Q: The target is glucose-1-phosphate cytidylyltransferase, possibly one domain of it, and the binder is a nanobody. Both chains are numbered sequentially as shown.

Target sequence: MTTRLPVVILCGGKGTRLREETEFRPKPMILVGGRPLIWHIMKLYAHFGFTDFMLCLGYKGELIREYFFNYDWNHSDILLELGSKRVTRLRNSSRDEQNWRLWLIDTGQETFTGGRLKRLAPYLAESGSDLFFATYGDGVANIDIPSLLAFHLRHGKLATVTAVRPASRFGELGIEDGFVRHFQEKPQTSAGWINGGFFVLHRKVLDLIGGDETSFESEPLQQLSAMGELAVYCHEGFWQCMDTYRELELLNHLYSTGEVPWKVWE

Starting nanobody, the first template: QVQLQESGGGLVQPGGSLRLSCAASGSISNFLMIGWYRQVPGKERELVATILINGITHFADSARGRFTISRGNAKNTVYLQMNNLKPEDTAVYYCWSVDLWDVTKQTWGQGTQVTVSS

Everything said here about structure or binding comes from computation, not from measurement.

First trial: Trp101, in CDR3, packs on the target's Thr2. Could Trp101 to Thr give the binder a tighter hold on the target?

A: No, a looser hold is predicted, so the template keeps Trp101. The model doesn't place the variant reliably, so there are no new contacts to read. A likely reason is that threonine is much smaller and lacks the broad aromatic surface that tryptophan offers Thr2.

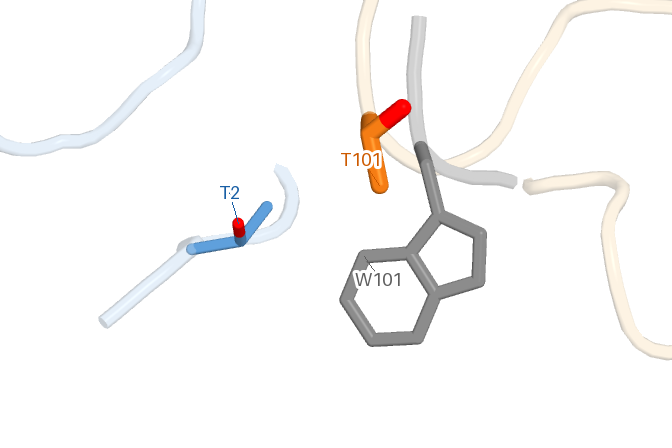
Trp101 to Thr in close-up, with the old side chain in gray, the new one in orange and the target's Thr2 in blue. The close-ups each come from a single predicted structure, whose polar contacts are dashed; some don't hold up in repeat predictions, and the text doesn't count them.

Q: Next is Gln106, near the end of CDR3. Its side chain hydrogen-bonds to the backbone of the target's Leu153 and also packs on that residue. What happens to binding of the target when the binder carries Gln106 to Val?

A: Binding probably deteriorates, and the template is unchanged. The variant's pose is too uncertain to show what Val106 touches. Valine's side chain can't form a hydrogen bond, so losing the one to Leu153 may be what hurts in this template.

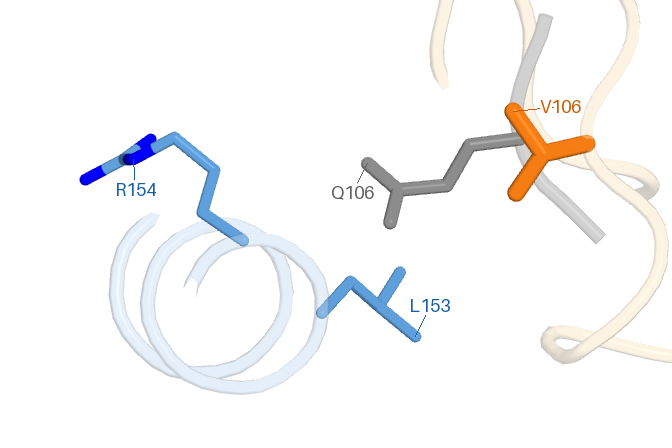
Gln106 to Val, shown with the target's Leu153 and Arg154.

Q: The same glutamine, with the same two contacts to Leu153, can also be swapped for a larger hydrophobic residue. True or false: the Gln106 to Ile variant would outperform the template in binding the target.

A: False, it is predicted to underperform, and Gln106 stays. Again the model settles on no dependable arrangement. Isoleucine is closer to glutamine in bulk than valine is, but it can't hydrogen-bond through its side chain either, which may be the shared weakness.

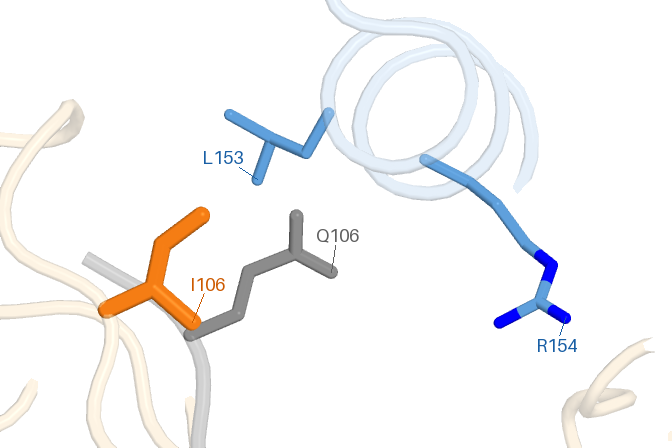
Gln106 to Ile, shown with the target's Leu153 and Arg154.

Q: Met33 sits in CDR1 and packs on the target's Pro146 and Leu149. Briefly: Met33 to Glu and binding?

A: Impairs it, by prediction, so the mutation is dropped. No trustworthy contacts can be given for Glu33. The probable trouble is a negative charge placed where the target offers the nonpolar side chains of Pro146 and Leu149.

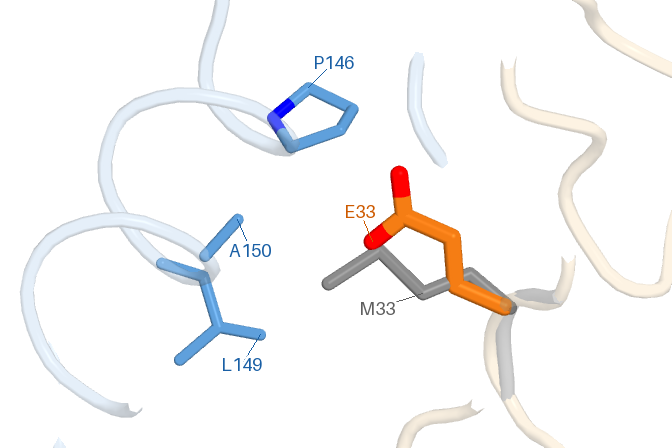
Met33 to Glu, with the variant laid onto the earlier design's pose beside the target's Pro146, Leu149 and Ala150.

Q: Asp102, in CDR3, has no steady contact with the target. If Asp102 to Arg were made, would binding to the target suffer?

A: No, binding is predicted to improve, and Arg102 joins the template. The new side chain only grazes the target's Asp130. Elsewhere, the binder's His58 gains a hydrogen bond to Ser147 but no longer packs on Phe48, and Trp101 now packs on Arg4. Exchanging a negative charge for a positive one near Asp130 probably helps, though so light a contact leaves the gain only partly explained.

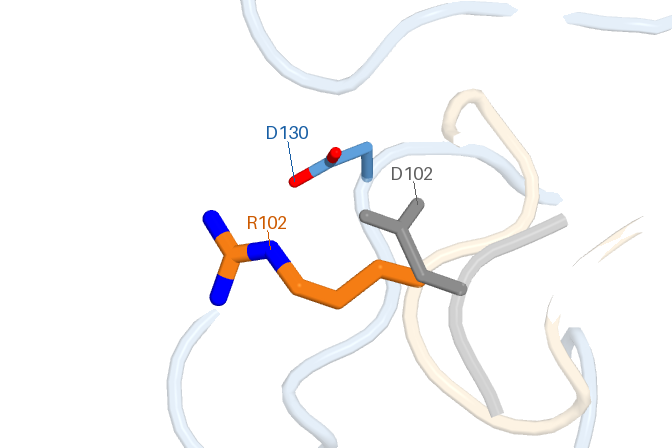
Asp102 to Arg, shown with the target's Asp130.

Q: Leu52, in CDR2, packs on the target's Phe48 and Pro146. Could Leu52 to Tyr give the binder a tighter hold on the target?

A: No, a much looser hold is predicted, and Leu52 remains. The model finds no reliable placement for the variant. Tyrosine is larger than leucine and carries a polar hydroxyl, and this nonpolar spot may accommodate neither.

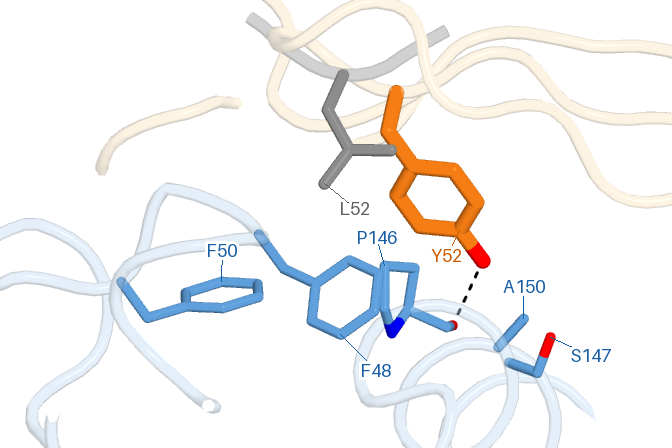
Leu52 to Tyr, shown with the target's Phe48, Phe50, Pro146, Ser147 and Ala150.

Q: Met33 in CDR1 comes up again. In the current template it packs on the target's Leu149. What happens to binding of the target when the binder carries Met33 to Tyr?

A: Binding probably deteriorates badly, so the template keeps its methionine. The position of Tyr33 can't be read with any confidence. Tyrosine is bulkier, more rigid and more polar than methionine. Together with the glutamate result, this suggests that the spot favors a flexible, nonpolar side chain.

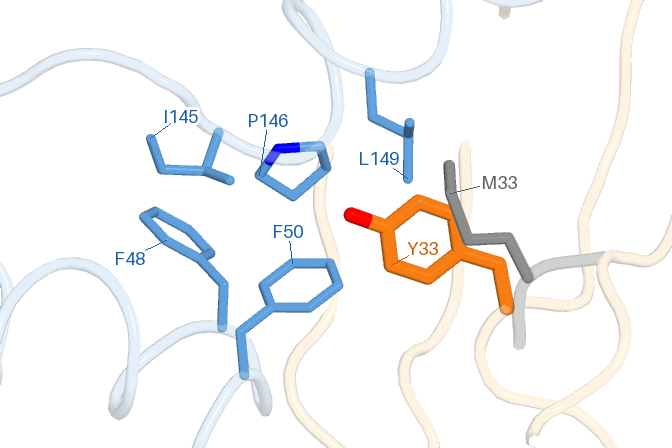
Met33 to Tyr, shown with the target's Phe48, Phe50, Ile145, Pro146 and Leu149.

Q: Asn54, in CDR2, uses its side chain to hydrogen-bond to the backbone of the target's His47, and it packs on Gly49. True or false: the Asn54 to Gln variant would outperform the template in binding the target.

A: False, it is predicted to underperform, and Asn54 is kept. The variant's contacts are unresolved. Glutamine has the same amide group on a longer side chain, so length, not chemistry, is the likely problem.

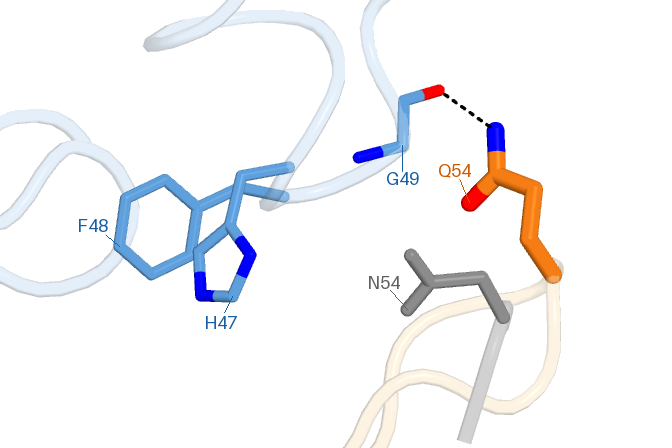
Asn54 to Gln, shown with the target's His47, Phe48 and Gly49.

Q: His58, in CDR2, now hydrogen-bonds to the target's Asp144 and Ser147. Briefly: His58 to Phe and binding?

A: Impairs it, by prediction, and the template doesn't change. No firm pose emerges for Phe58. Phenylalanine keeps an aromatic ring but can't replace histidine's hydrogen bonds, which probably accounts for the loss.

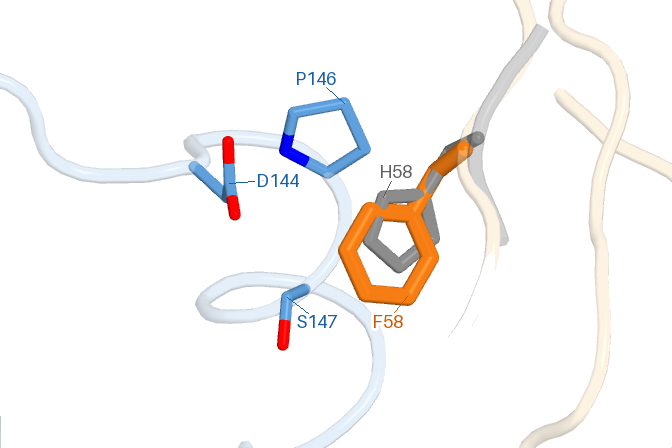
His58 to Phe, shown with the target's Asp144, Pro146 and Ser147.

Q: Val103, in CDR3, packs on the target's Leu5 and Leu131. If Val103 to Trp were made, would binding to the target suffer?

A: Yes, binding is predicted to suffer heavily, so Val103 stays. The model can't settle the variant against the target. Tryptophan is nonpolar enough for leucine neighbors but far larger than valine, so excess bulk is the likely cause.

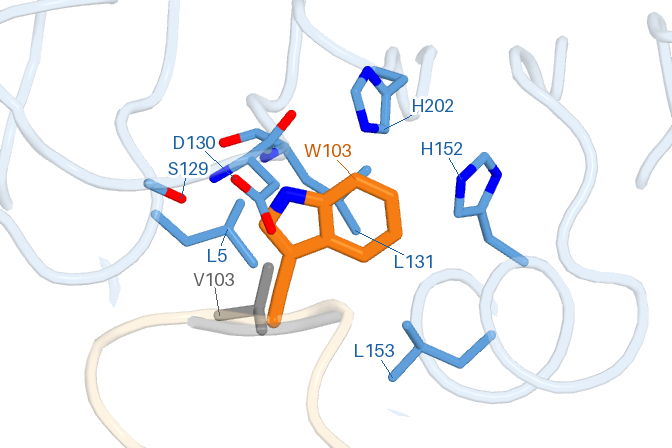
Val103 to Trp, with the variant laid onto the earlier design's pose beside the target's Leu5, Ser129, Asp130, Leu131, His152, Leu153 and His202.

Q: Its neighbor Thr104, also in CDR3, packs on the target's Leu131. Could Thr104 to Ile give the binder a tighter hold on the target?

A: No, a much looser hold is predicted, and the threonine is retained. Where Ile104 would sit is unclear. Although isoleucine should suit a leucine, it lacks threonine's hydroxyl, and that lost polarity may matter here.

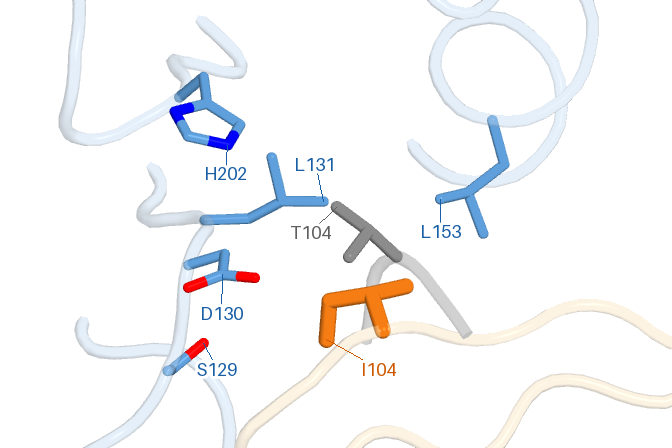
Thr104 to Ile, shown with the target's Ser129, Asp130, Leu131, Leu153 and His202.

Q: Back at position 58 in CDR2, the template's histidine still hydrogen-bonds to Asp144 and Ser147 of the target. What happens to binding of the target when the binder carries His58 to Ser?

A: Binding probably improves by a large margin, and Ser58 is carried forward. Ser58 keeps the hydrogen bond to Asp144 but not the one to Ser147. The binder's Met33 also gains packing on Ala150, while its Arg45 comes close to Arg154, a like charge. A small side chain that can still hydrogen-bond seems to suit this spot, but the contacts alone don't explain so large a gain.

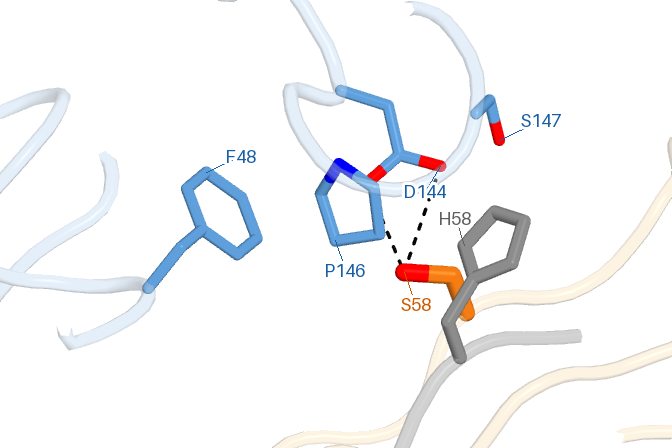
His58 to Ser, shown with the target's Phe48, Asp144, Pro146 and Ser147.

Q: Thr104 in CDR3 still packs on the target's Leu131. True or false: the Thr104 to Val variant would outperform the template in binding the target.

A: False, it is predicted to underperform by a wide margin, so Thr104 stays. The contacts don't show why. Val104 packs on both Leu131 and Leu153, Leu47 gains Ser147 and Leu100 gains Thr3. On the other side, Trp101 loses Thr3, Val103 loses Leu5, and Arg45 moves away from Arg154. Valine is close to threonine in size, so the missing hydroxyl is again the likelier culprit.

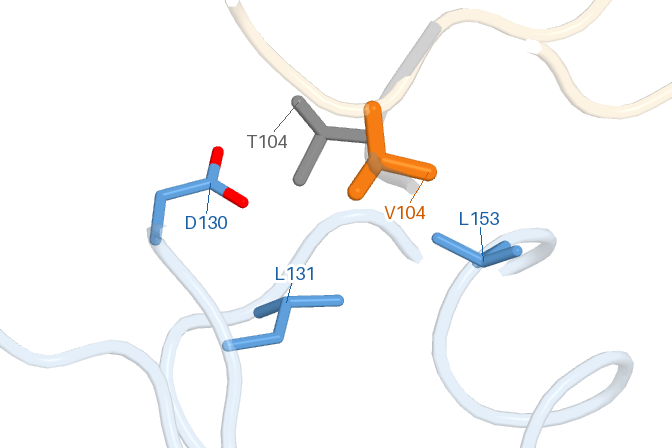
Thr104 to Val, shown with the target's Asp130, Leu131 and Leu153.

Q: In this template, Trp101 of CDR3 packs on the target's Thr2 and Thr3. Briefly: Trp101 to Tyr and binding?

A: No effect, by prediction, and the template keeps tryptophan. Tyr101 has no steady contact with the target, so the lost packing seems to cost little. Tyrosine is at least still a large aromatic, unlike the threonine tried earlier in a different template.

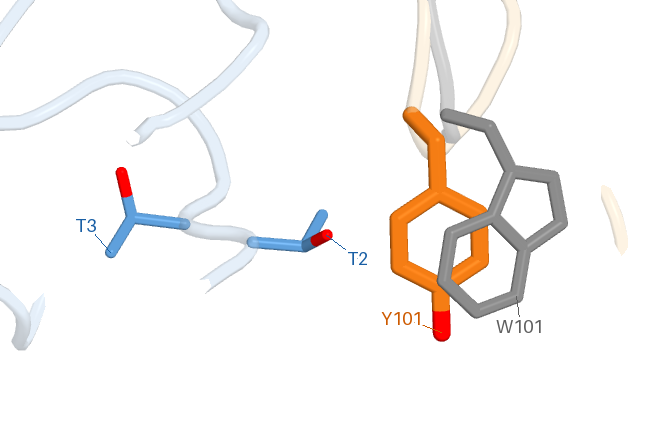
Trp101 to Tyr, shown with the target's Thr2 and Thr3.

Q: Ile56, in CDR2, packs on the target's Phe48. If Ile56 to Asn were made, would binding to the target suffer?

A: Yes, binding is predicted to suffer, and Ile56 is kept. Asn56 hydrogen-bonds through its side chain to the backbone of His47 but gives up Phe48. Leu52 gains Phe50 and Ser58 gains Pro146, while Trp101 loses Thr3. The likely lesson is that one new hydrogen bond doesn't repay the lost hydrophobic packing.

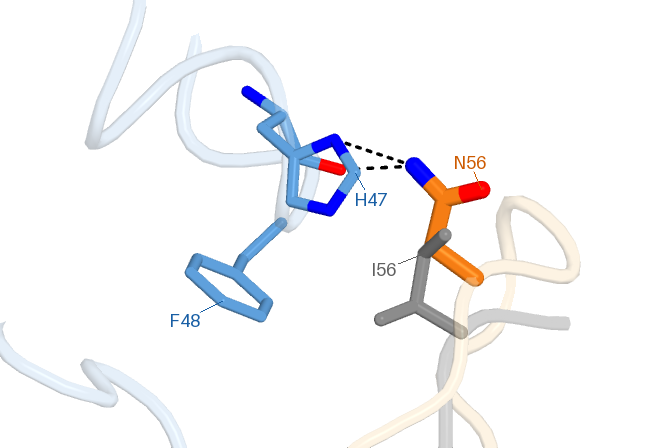
Ile56 to Asn, shown with the target's His47 and Phe48.

Q: Gln106 in CDR3 still hydrogen-bonds to the backbone of Leu153 and packs on it, but the template around it has changed. Could Gln106 to Val give the binder a tighter hold on the target now?

A: No, the predicted hold stays similar, and the template keeps glutamine. Val106 still packs on Leu153 without the hydrogen bond. Leu47 gains Ser147 and Trp108 gains Arg154, while Trp101 loses Thr3. The retained and added packing may offset the missing hydrogen bond, so its value appears to depend on the template.

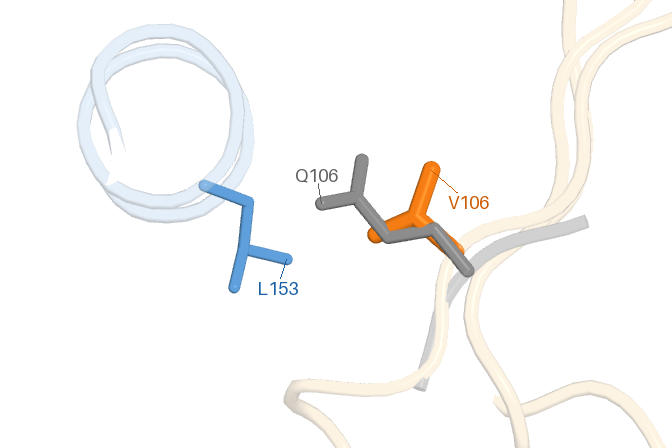
Gln106 to Val in the later template, shown with the target's Leu153.

Q: Leu100, in CDR3, makes only slight contact with the target's Arg4. What happens to binding of the target when the binder carries Leu100 to Arg?

A: Binding probably improves, and Arg100 enters the template. Its side chain hydrogen-bonds to the backbone of Met1 and Thr2 and packs on Thr2, while its own backbone hydrogen-bonds to Thr3. Leu32 also gains Thr3, Leu47 gains Ser147 and Ile53 gains Thr2, and Arg45 is no longer close to Arg154. A long polar side chain probably makes better use of the target's first residues than leucine does.

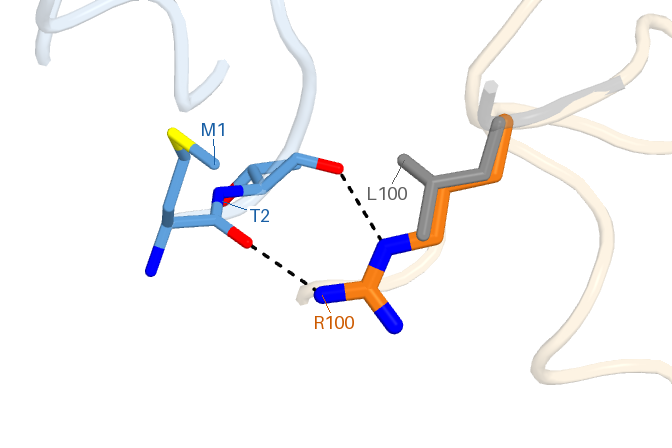
Leu100 to Arg, shown with the target's Met1 and Thr2.

Q: Which design stands as the overall best?

A: The last template, which carries Asp102 to Arg, His58 to Ser and Leu100 to Arg. It is predicted to bind far better than the starting nanobody.

Final nanobody: QVQLQESGGGLVQPGGSLRLSCAASGSISNFLMIGWYRQVPGKERELVATILINGITSFADSARGRFTISRGNAKNTVYLQMNNLKPEDTAVYYCWSVDRWRVTKQTWGQGTQVTVSS

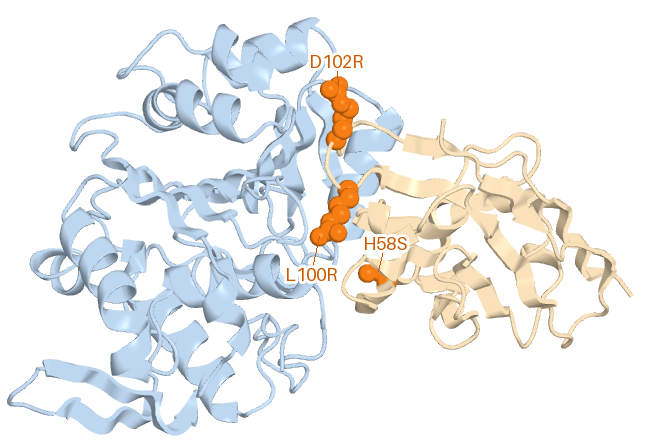
The whole final complex, with the target in pale blue, the binder in pale orange and the side chains that differ from the start as orange spheres.

Q: What does this target want from a binder?

A: The predictions favor a nonpolar center with well-placed polar contacts around it. Met33, Leu52 and Ile56 cover the target's Phe48, Pro146, Leu149 and Ala150. Position 33 favors a flexible nonpolar side chain over glutamate or tyrosine, position 52 favors leucine over tyrosine, and position 56 favors isoleucine over asparagine.

In CDR3, Val103 fits against Leu5 and Leu131, where tryptophan is probably too big. Thr104 is best left alone, since both isoleucine and valine are predicted to be much worse.

Among the polar positions, 54 favors asparagine's shorter reach to the backbone of His47. Position 58 favors a small side chain that can hydrogen-bond to Asp144: serine is predicted to beat histidine, and phenylalanine to fall short of it. Arginine is favored at 100, where it meets Met1, Thr2 and Thr3, and at 102, near Asp130, though the reason at 102 is less certain.

Two positions depend on context. At 101, tyrosine matches tryptophan in a later template, while threonine does worse in the first. At 106, valine does worse at first but ties later, so glutamine is the safer choice, not a proven necessity.

The things to avoid are charge or extra polarity in the nonpolar center, oversized aromatics at 52 and 103, and trading away a polar group merely to gain greasy contact.